The problem at this site is that a binder has to satisfy two kinds of surface at once. One stretch of the target is greasy, with prolines, valines and aromatic rings. Right beside it sit a histidine, acids and an arginine, and the strand backbone offers hydrogen bonds of its own. The target is a DUF922 domain-containing protein from Comamonadaceae, and the binder is a small helical minibinder of 67 residues. Every structure and every verdict on binding here is computed; nothing has been measured at the bench.

Target sequence: MANRPTGKPGHAACVLAWAALALAPVDSARADTARPDVSDPGQFRCQGRNPFSGAPDGPVEKQDESGYWPYAAFFVDPVLGTPTIVYGPRFRTLDPLMQAFIRRHECQHANGVRDEITANCMALVHMRAQGLTTRQEAHLQHWHQAEGRLDPQYGGSGAMFWERTLRCAAGLR

Starting binder sequence: MTRKEKLGKALNNSSEEERKEILRETLRETLEKSNISDLDPLIKFFADSFEKYLGLDKEKVLEIVRS

Computed backbone of the complex, before any changes:
Amino acid sequence: MANRPTGKPGHAACVLAWAALALAPVDSARADTARPDVSDPGQFRCQGRNPFSGAPDGPVEKQDESGYWPYAAFFVDPVLGTPTIVYGPRFRTLDPLMQAFIRRHECQHANGVRDEITANCMALVHMRAQGLTTRQEAHLQHWHQAEGRLDPQYGGSGAMFWERTLRCAAGLR
Amino acid sequence: MTRKEKLGKALNNSSEEERKEILRETLRETLEKSNISDLDPLIKFFADSFEKYLGLDKEKVLEIVRS
């Protein structure tokens, strides 16, 4: 949420989906002595499911220049049925770590997680499993805490959103 | 048959009032399966998708689903 617009674009509901779906691509060959940078775009590929056919398809990830979702959103294409994550103009301005976090969060929605705290929590747990460092986690915290006011589904503020995210993540250990 | 093909066939075989209902029901279905709190951007992407893949008039689609 750091560098987020303070305007009222509906406080870009960020964010998506499932522990089971966060397994993919779980088989990226892990060297047990070196951890890739979790912020590297190649360290995560969202796998979704077509909600009409059940096929393990997508999501399609694309840029949205409309400005309606400054960071990101998930929707299903009404004609194709394809799960789709759109990234707004301000997503491109984020540092790679925040981009990596938001991508994982939106992937949770793409896989059926509607609750914002749960989606955030699952994104954090996934990044921790991929070697998120203490410094990187502090960066995520700072980014959330910079947002003074959020809708109730986020806990009312960025600080509360992050606190509830941490509480959820501790319960999933 | 793909979802695109089913929708195209349904729209082509329908009266004007039936086509409006197909669009409204499709929007409801899309909203249920999406995670969107702001309906207006979704409606714009909805109309864009019908224009792009099925050739419908985007402004007509917008008019129908906003009503």

Each design below mutates the incumbent, meaning the best binder so far, and is judged against it.

The first design carries F45→G + Y53→H, both on binder helix 3. The pair is predicted to be favorable for binding, so it becomes the incumbent. F45 sits on target F75, while G45 only grazes Y68, W69 and F75. H53 keeps Y53's contacts with V79 and L80. Nearby, binder D48 gains a hydrogen bond to Y68 and I36 reaches A73. Perhaps the smaller residue at 45 leaves room for these, though the two mutations aren't separated.

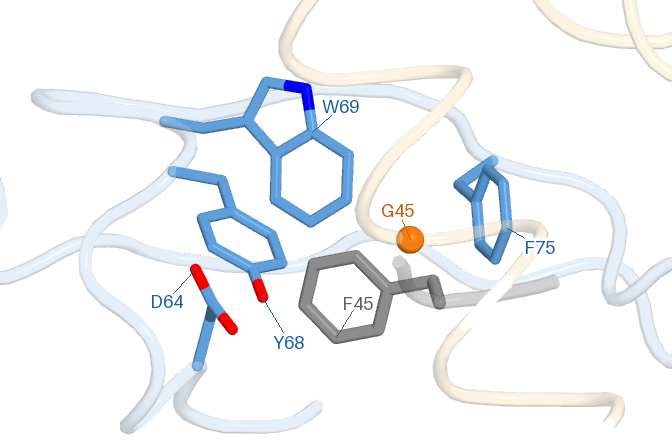
Close-up of F45→G near target D64, Y68, W69 and F75, with the old side chain gray, the new one orange and the target blue. Only one of the repeated predictions is pictured each time, with dashes for its possible hydrogen bonds; the discussion ignores those that don't recur across predictions.

Next comes K4→R + S34→D + F46→Y. For binding to the target, this trio is predicted to be severely harmful, and the incumbent stays. K4, on helix 1, pairs backbone to backbone with V79. S34, in the loop after helix 2, hydrogen-bonds to the backbone of V76 and rests on F75, and F46 on helix 3 covers P78. The new model doesn't settle into a trustworthy pose, so there are no new contacts to read and no way to pick a culprit.

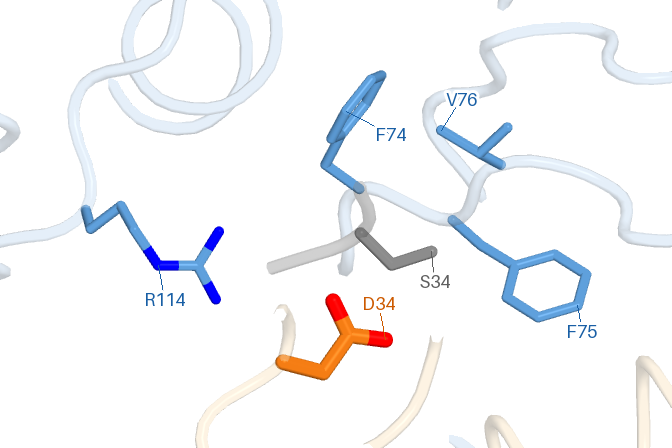
Close-up of S34→D laid onto the earlier design's pose, with target F74, F75, V76 and R114.

Now T30→I + K33→L on helix 2, with I36→V in the loop. Carrying these, the binder is predicted to form an interaction that roughly matches the incumbent's, so nothing is carried forward. I30 adds V76 to T30's contact with P78. L33 rests on P51, F52 and V76 just as K33 does. V36 only grazes W69 and A73, and loses I36's hold on F75. Gains and losses plausibly cancel among these mostly nonpolar contacts.

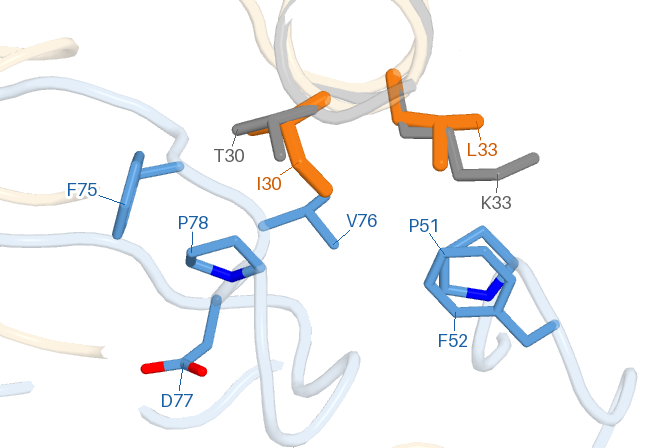
Close-up of K33→L and T30→I, with target P51, F52, F75, V76, D77 and P78.

The next design is K4→T + L7→I + S34→A. Following these mutations, the modelled complex shows badly impaired binding, and the incumbent stays. T4 still touches V79 but loses the backbone pairing and L80. I7, also on helix 1, only brushes P78 and V79. A34 touches V76 but gives up the hydrogen bond to its backbone, as well as S34's own backbone bond to R114. Alanine has no hydroxyl to replace the first of those, which probably hurts, but three mutations share the blame.

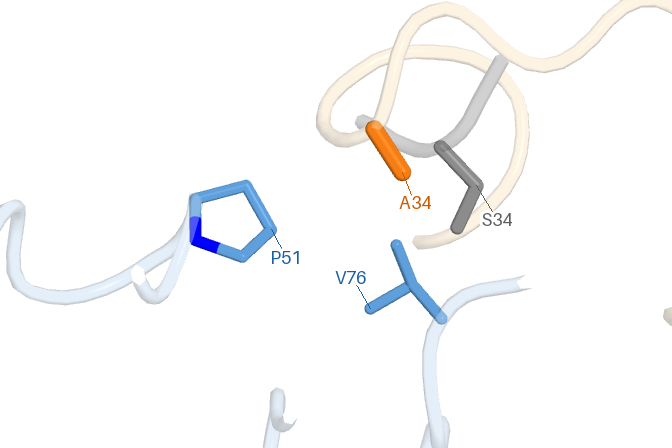
Close-up of S34→A, with the old binder laid onto the new pose and target P51 and V76 drawn.

K33→R + N35→E + D48→Y follows. Predicted binding strength for this variant seems far lower than the incumbent's, so it is dropped. R33 keeps F52 but loses P51 and V76. N35, in the loop, pairs with the F74 backbone and hydrogen-bonds to H109 and E116; E35 merely grazes R114. Y48 swaps D48's hydrogen bond to Y68 for broad contact with D64, Y68, W69 and F75. One likely problem is E35's negative charge close to the target's own E116.

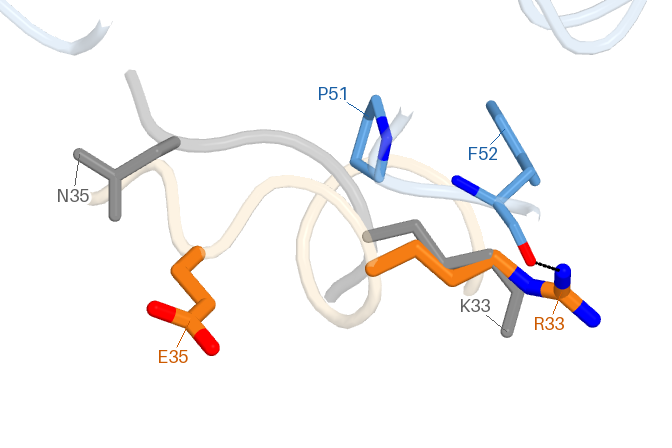
Close-up of N35→E and K33→R, with the old binder laid onto the new pose and target P51 and F52 drawn.

Then H53→F on helix 3 + K58→D on helix 4. In our computational screen, the pair is predicted to weaken binding greatly, and the incumbent holds. F53 still covers V79 and L80, as H53 does. K58 hydrogen-bonds to Y68, whereas D58 has no steady contact with the target. K4 and L7 also lose their packing against V79. The shorter, oppositely charged D58 is a reasonable suspect, but the design doesn't isolate it.

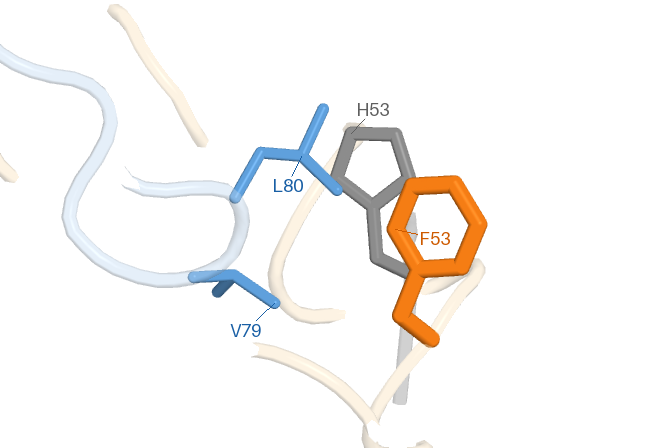
Close-up of H53→F beside target V79 and L80, with the old binder laid onto the new pose.

S37→N in the loop + F46→Y is predicted to be neutral for binding, so the incumbent stays. S37 hydrogen-bonds to Q153, and N37 bonds to E116 and Y154 instead. Y46 rests on P78 just as F46 does. One polar side chain replaces another in a polar corner, which may be why little changes. F46→Y is also tolerated here, so it looks an unlikely sole cause of the earlier collapse alongside K4→R and S34→D.

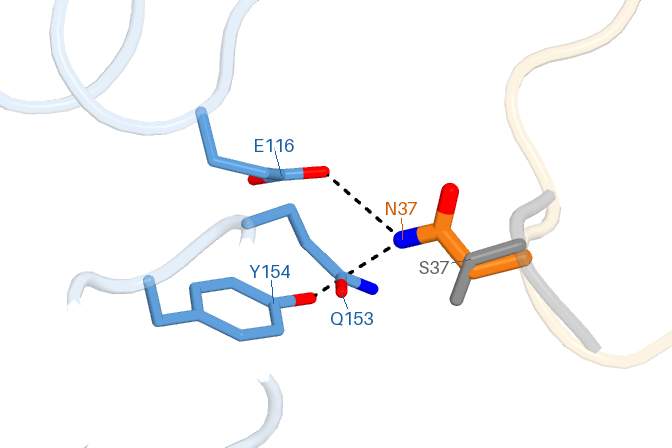
Close-up of S37→N with target E116, Q153 and Y154.

The next design combines N35→V + I36→V in the loop with P41→A at helix 3. For binding to the target, the trio is predicted to be beneficial, and it becomes the incumbent. V35 keeps the backbone pairing with F74 and touches H109 and R114, but gives up N35's side-chain hydrogen bonds to H109 and E116. V36 holds W69 and A73 without F75, and A41 keeps Y68 and W69. Perhaps a nonpolar side chain at 35 avoids the cost of burying a polar one; the contacts alone don't explain the gain.

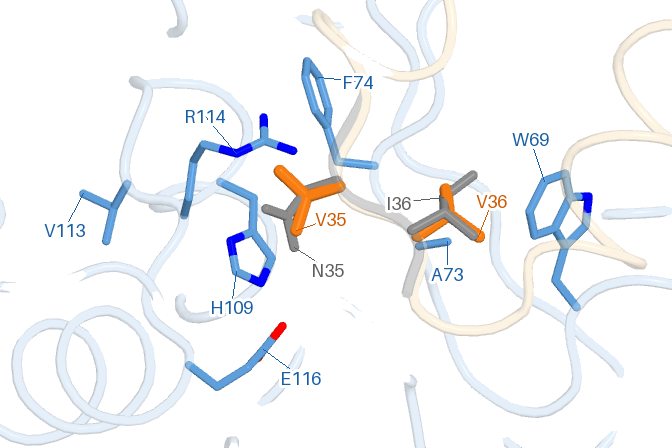
Close-up of N35→V and I36→V, with target W69, A73, F74, H109, V113, R114 and E116.

K33→L + L42→F is next. Carrying both, the binder is predicted to form an interaction about equal to the incumbent's, and neither is kept. L33 holds P51, F52 and V76 but loses K33's hydrogen bond to the backbone of P51. On helix 3, F42 adds W69 to L42's contact with F75. The extra aromatic contact may offset the lost bond.

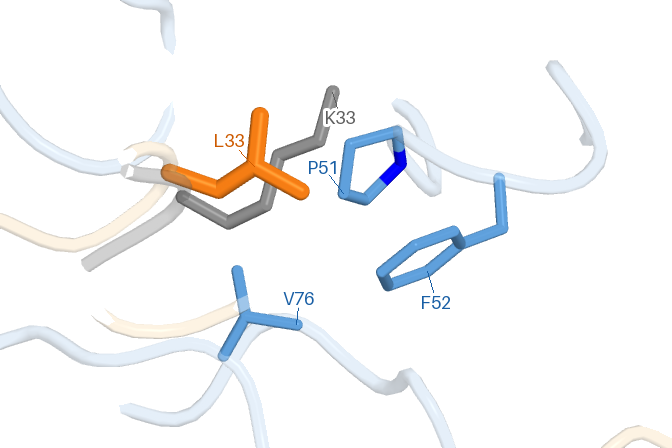
Close-up of K33→L with target P51, F52 and V76.

D38→P in the loop + K44→N on helix 3 comes next. Following these mutations, the modelled complex shows improved binding, and the pair joins the incumbent. D38 has no steady contact, whereas P38 rests on P70. N44 stays against Y68, as K44 does. V36 regains F75, while R3 and E29 lose F52. Swapping a charged residue for a nonpolar one beside a proline is a sensible reason, though the two mutations come together.

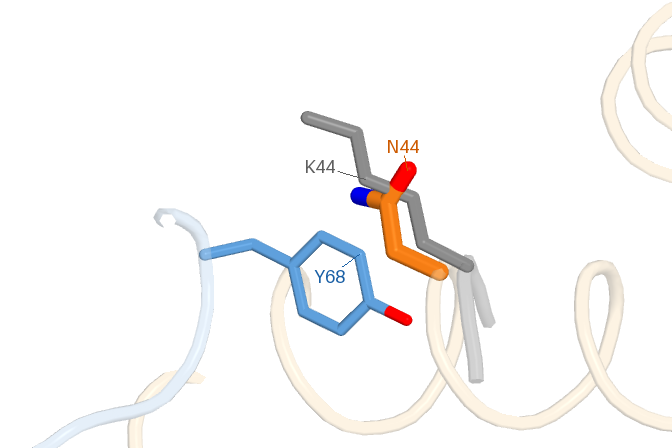
Close-up of K44→N beside target Y68.

F46→T + F50→L trims two helix 3 aromatics. Predicted binding strength for this variant seems level with the incumbent's, so it isn't adopted. T46 still touches P78. L50 keeps V79 but loses F50's contact with P78. T30 picks up P78 as T26 lets go of it, so that proline stays covered, which may be why the trimming costs little.

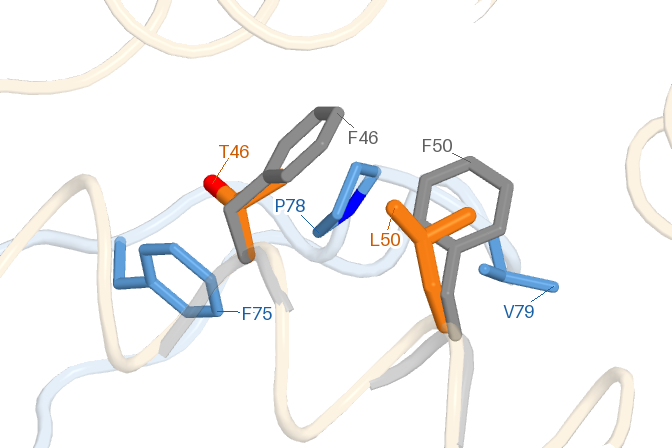
Close-up of F46→T and F50→L with target F75, P78 and V79.

Now R3→K + K4→L on helix 1, with L54→E on helix 3. In our computational screen, these are predicted to weaken binding drastically, and the incumbent stays. R3 hydrogen-bonds to the backbone of P78 and lies on V79; K3 moves to G81. L4 still covers V79 and L80 but loses the backbone pairing. E54 remains against V79, where a negative charge probably suits a greasy neighbor poorly. Which mutation does most damage is open.

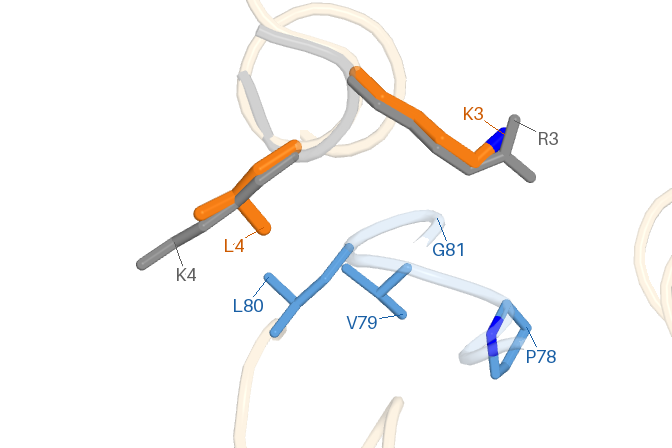
Close-up of R3→K and K4→L with target P78, V79, L80 and G81.

S37→L + P38→L, side by side in the loop, is predicted to be strongly unfavorable for binding, so it is rejected. S37 grazes P70, D151, Q153 and Y154, and P38 rests on P70. With two leucines the model finds no pose it can trust, so the new contacts can't be read. A greasy residue facing D151 and Q153 is a plausible mismatch, no more than that.

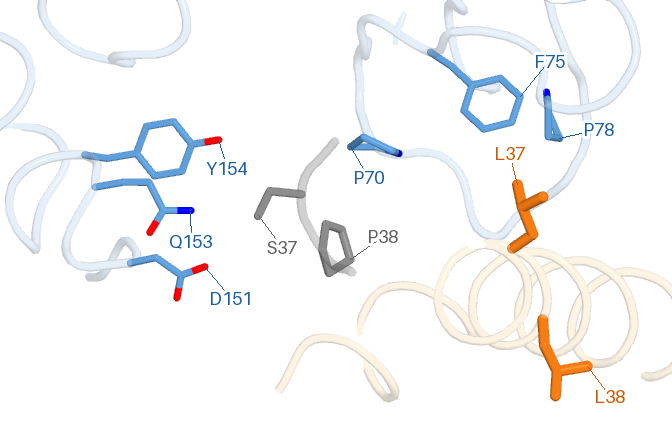
Close-up of S37→L and P38→L laid onto the earlier design's pose, with target P70, F75, P78, D151, Q153 and Y154.

A41→N + F46→I, both on helix 3, follows. For binding to the target, the pair is predicted to be harmful, and the incumbent stays. N41 gains a hydrogen bond to the backbone of Y68 but loses A41's contact with W69. I46 still rests on P78. Placing a polar side chain by an aromatic surface may cost more than the new bond returns.

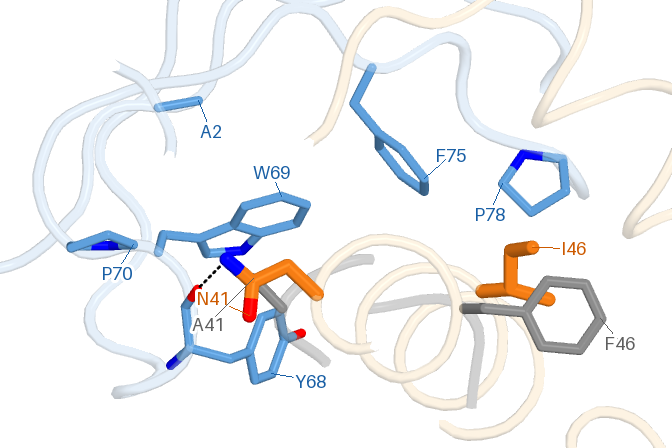
Close-up of A41→N and F46→I with target A2, Y68, W69, P70, F75 and P78.

K33→N + F46→I + D48→Y is next. Carrying these, the binder is predicted to form a far weaker interaction than the incumbent's, and it is dropped. N33 loses K33's contact with V76, and I46 keeps P78. Y48 again spreads over D64, Y68, W69 and F75 without D48's hydrogen bond to Y68. The whole pose shifts, and L31 and E32 lose their backbone bonds to R114. A bulky ring at 48 may force that shift, but it has company in both failures.

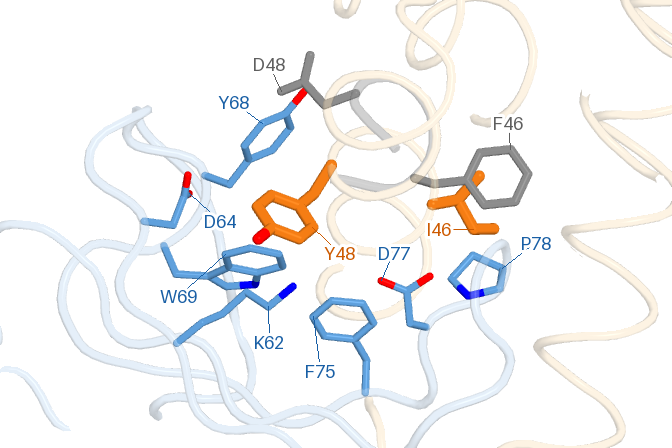
Close-up of D48→Y and F46→I with target K62, D64, Y68, W69, F75, D77 and P78.

R3→V on helix 1 + E32→D on helix 2 comes next. Following these mutations, the modelled complex shows essentially unchanged binding, so the incumbent stays. V3 loses the hydrogen bond to the backbone of P78 and only skims P78 through G81. D32 keeps E32's bond to R114, which comes from the binder's backbone and so needn't depend on the side chain. The R3 bond looks dispensable here.

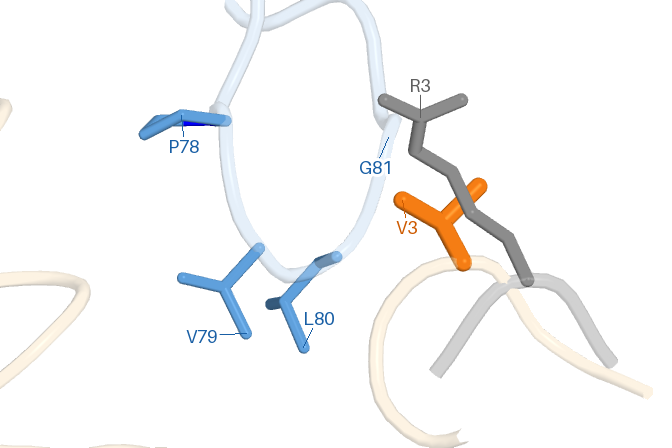
Close-up of R3→V with target P78, V79, L80 and G81.

K33→E + H53→Y follows. Predicted binding strength seems level with the incumbent's, and neither mutation is kept. E33 still touches V76, as K33 does, and Y53 covers V79 and L80 just as H53 does. With the same contacts held at both positions, a flat result is unsurprising.

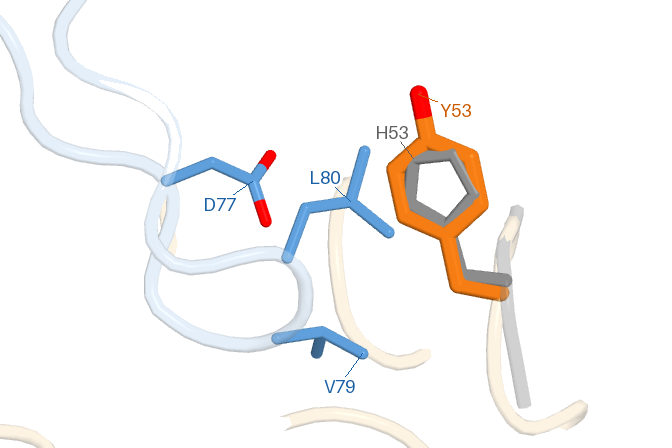
Close-up of H53→Y with target D77, V79 and L80.

The next design is V35→A + G45→P + D48→K. In our computational screen, it is predicted to weaken binding, and the incumbent stays. A35 keeps the F74 pairing and H109 but loses R114. P45 rests on F75, which G45 only grazes. K48 has no steady contact, so D48's hydrogen bond to Y68 is gone. Reversing the charge at 48 is a likely contributor, though not an isolated one.

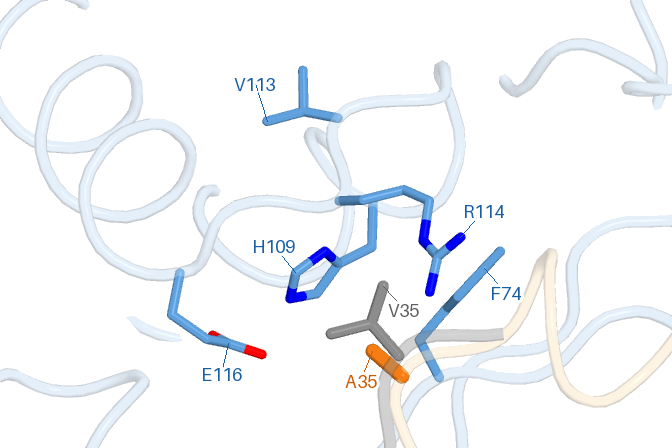
Close-up of V35→A with target F74, H109, V113, R114 and E116.

That leaves the incumbent from D38→P + K44→N as the overall best, predicted to bind far better than the starting design.

Final binder sequence: MTRKEKLGKALNNSSEEERKEILRETLRETLEKSVVSPLDALINGFADSFEKHLGLDKEKVLEIVRS

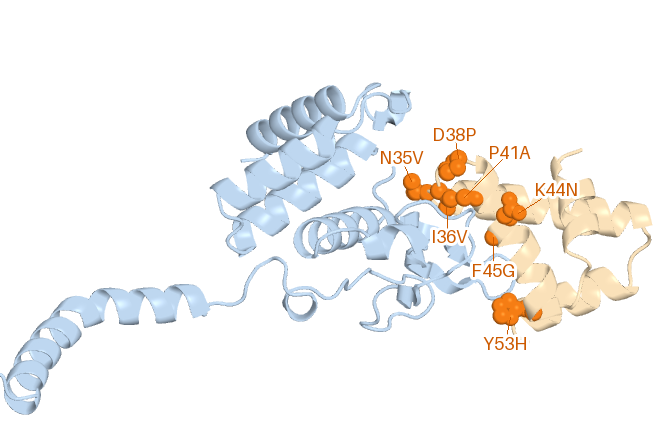
The whole final complex, with the target pale blue, the binder pale orange and the side chains that differ from the start shown as orange spheres.

So what does this target want? The predictions favor a binder that pairs its backbone with the target's strand and loop, then covers the greasy surface around them. K4 pairs with V79, and every design that replaces it fares far worse, though always with other mutations aboard. S34 bonds to V76 and R114, and both designs that change it fail badly, each with K4 changed too. At 35, valine is in the best design; glutamate and alanine appear only in losing ones.

Around Y68 and W69, the predictions favor a small nonpolar A41 and an acid at 48 that can hydrogen-bond to Y68. Tyrosine or lysine at 48 turns up only in weaker designs. Proline at 38 suits P70, while leucine there, paired with S37→L, goes with a collapse. Over P78, V79 and L80, the binder needs coverage more than one exact residue: 46 takes tyrosine or threonine, and 53 takes histidine or tyrosine. Position 33 tolerates leucine and even glutamate.

Be wary of putting a charge at 54 against V79, a polar residue at 41, or bulk at 48. Since most mutations travel in groups, treat these as leads to test one at a time.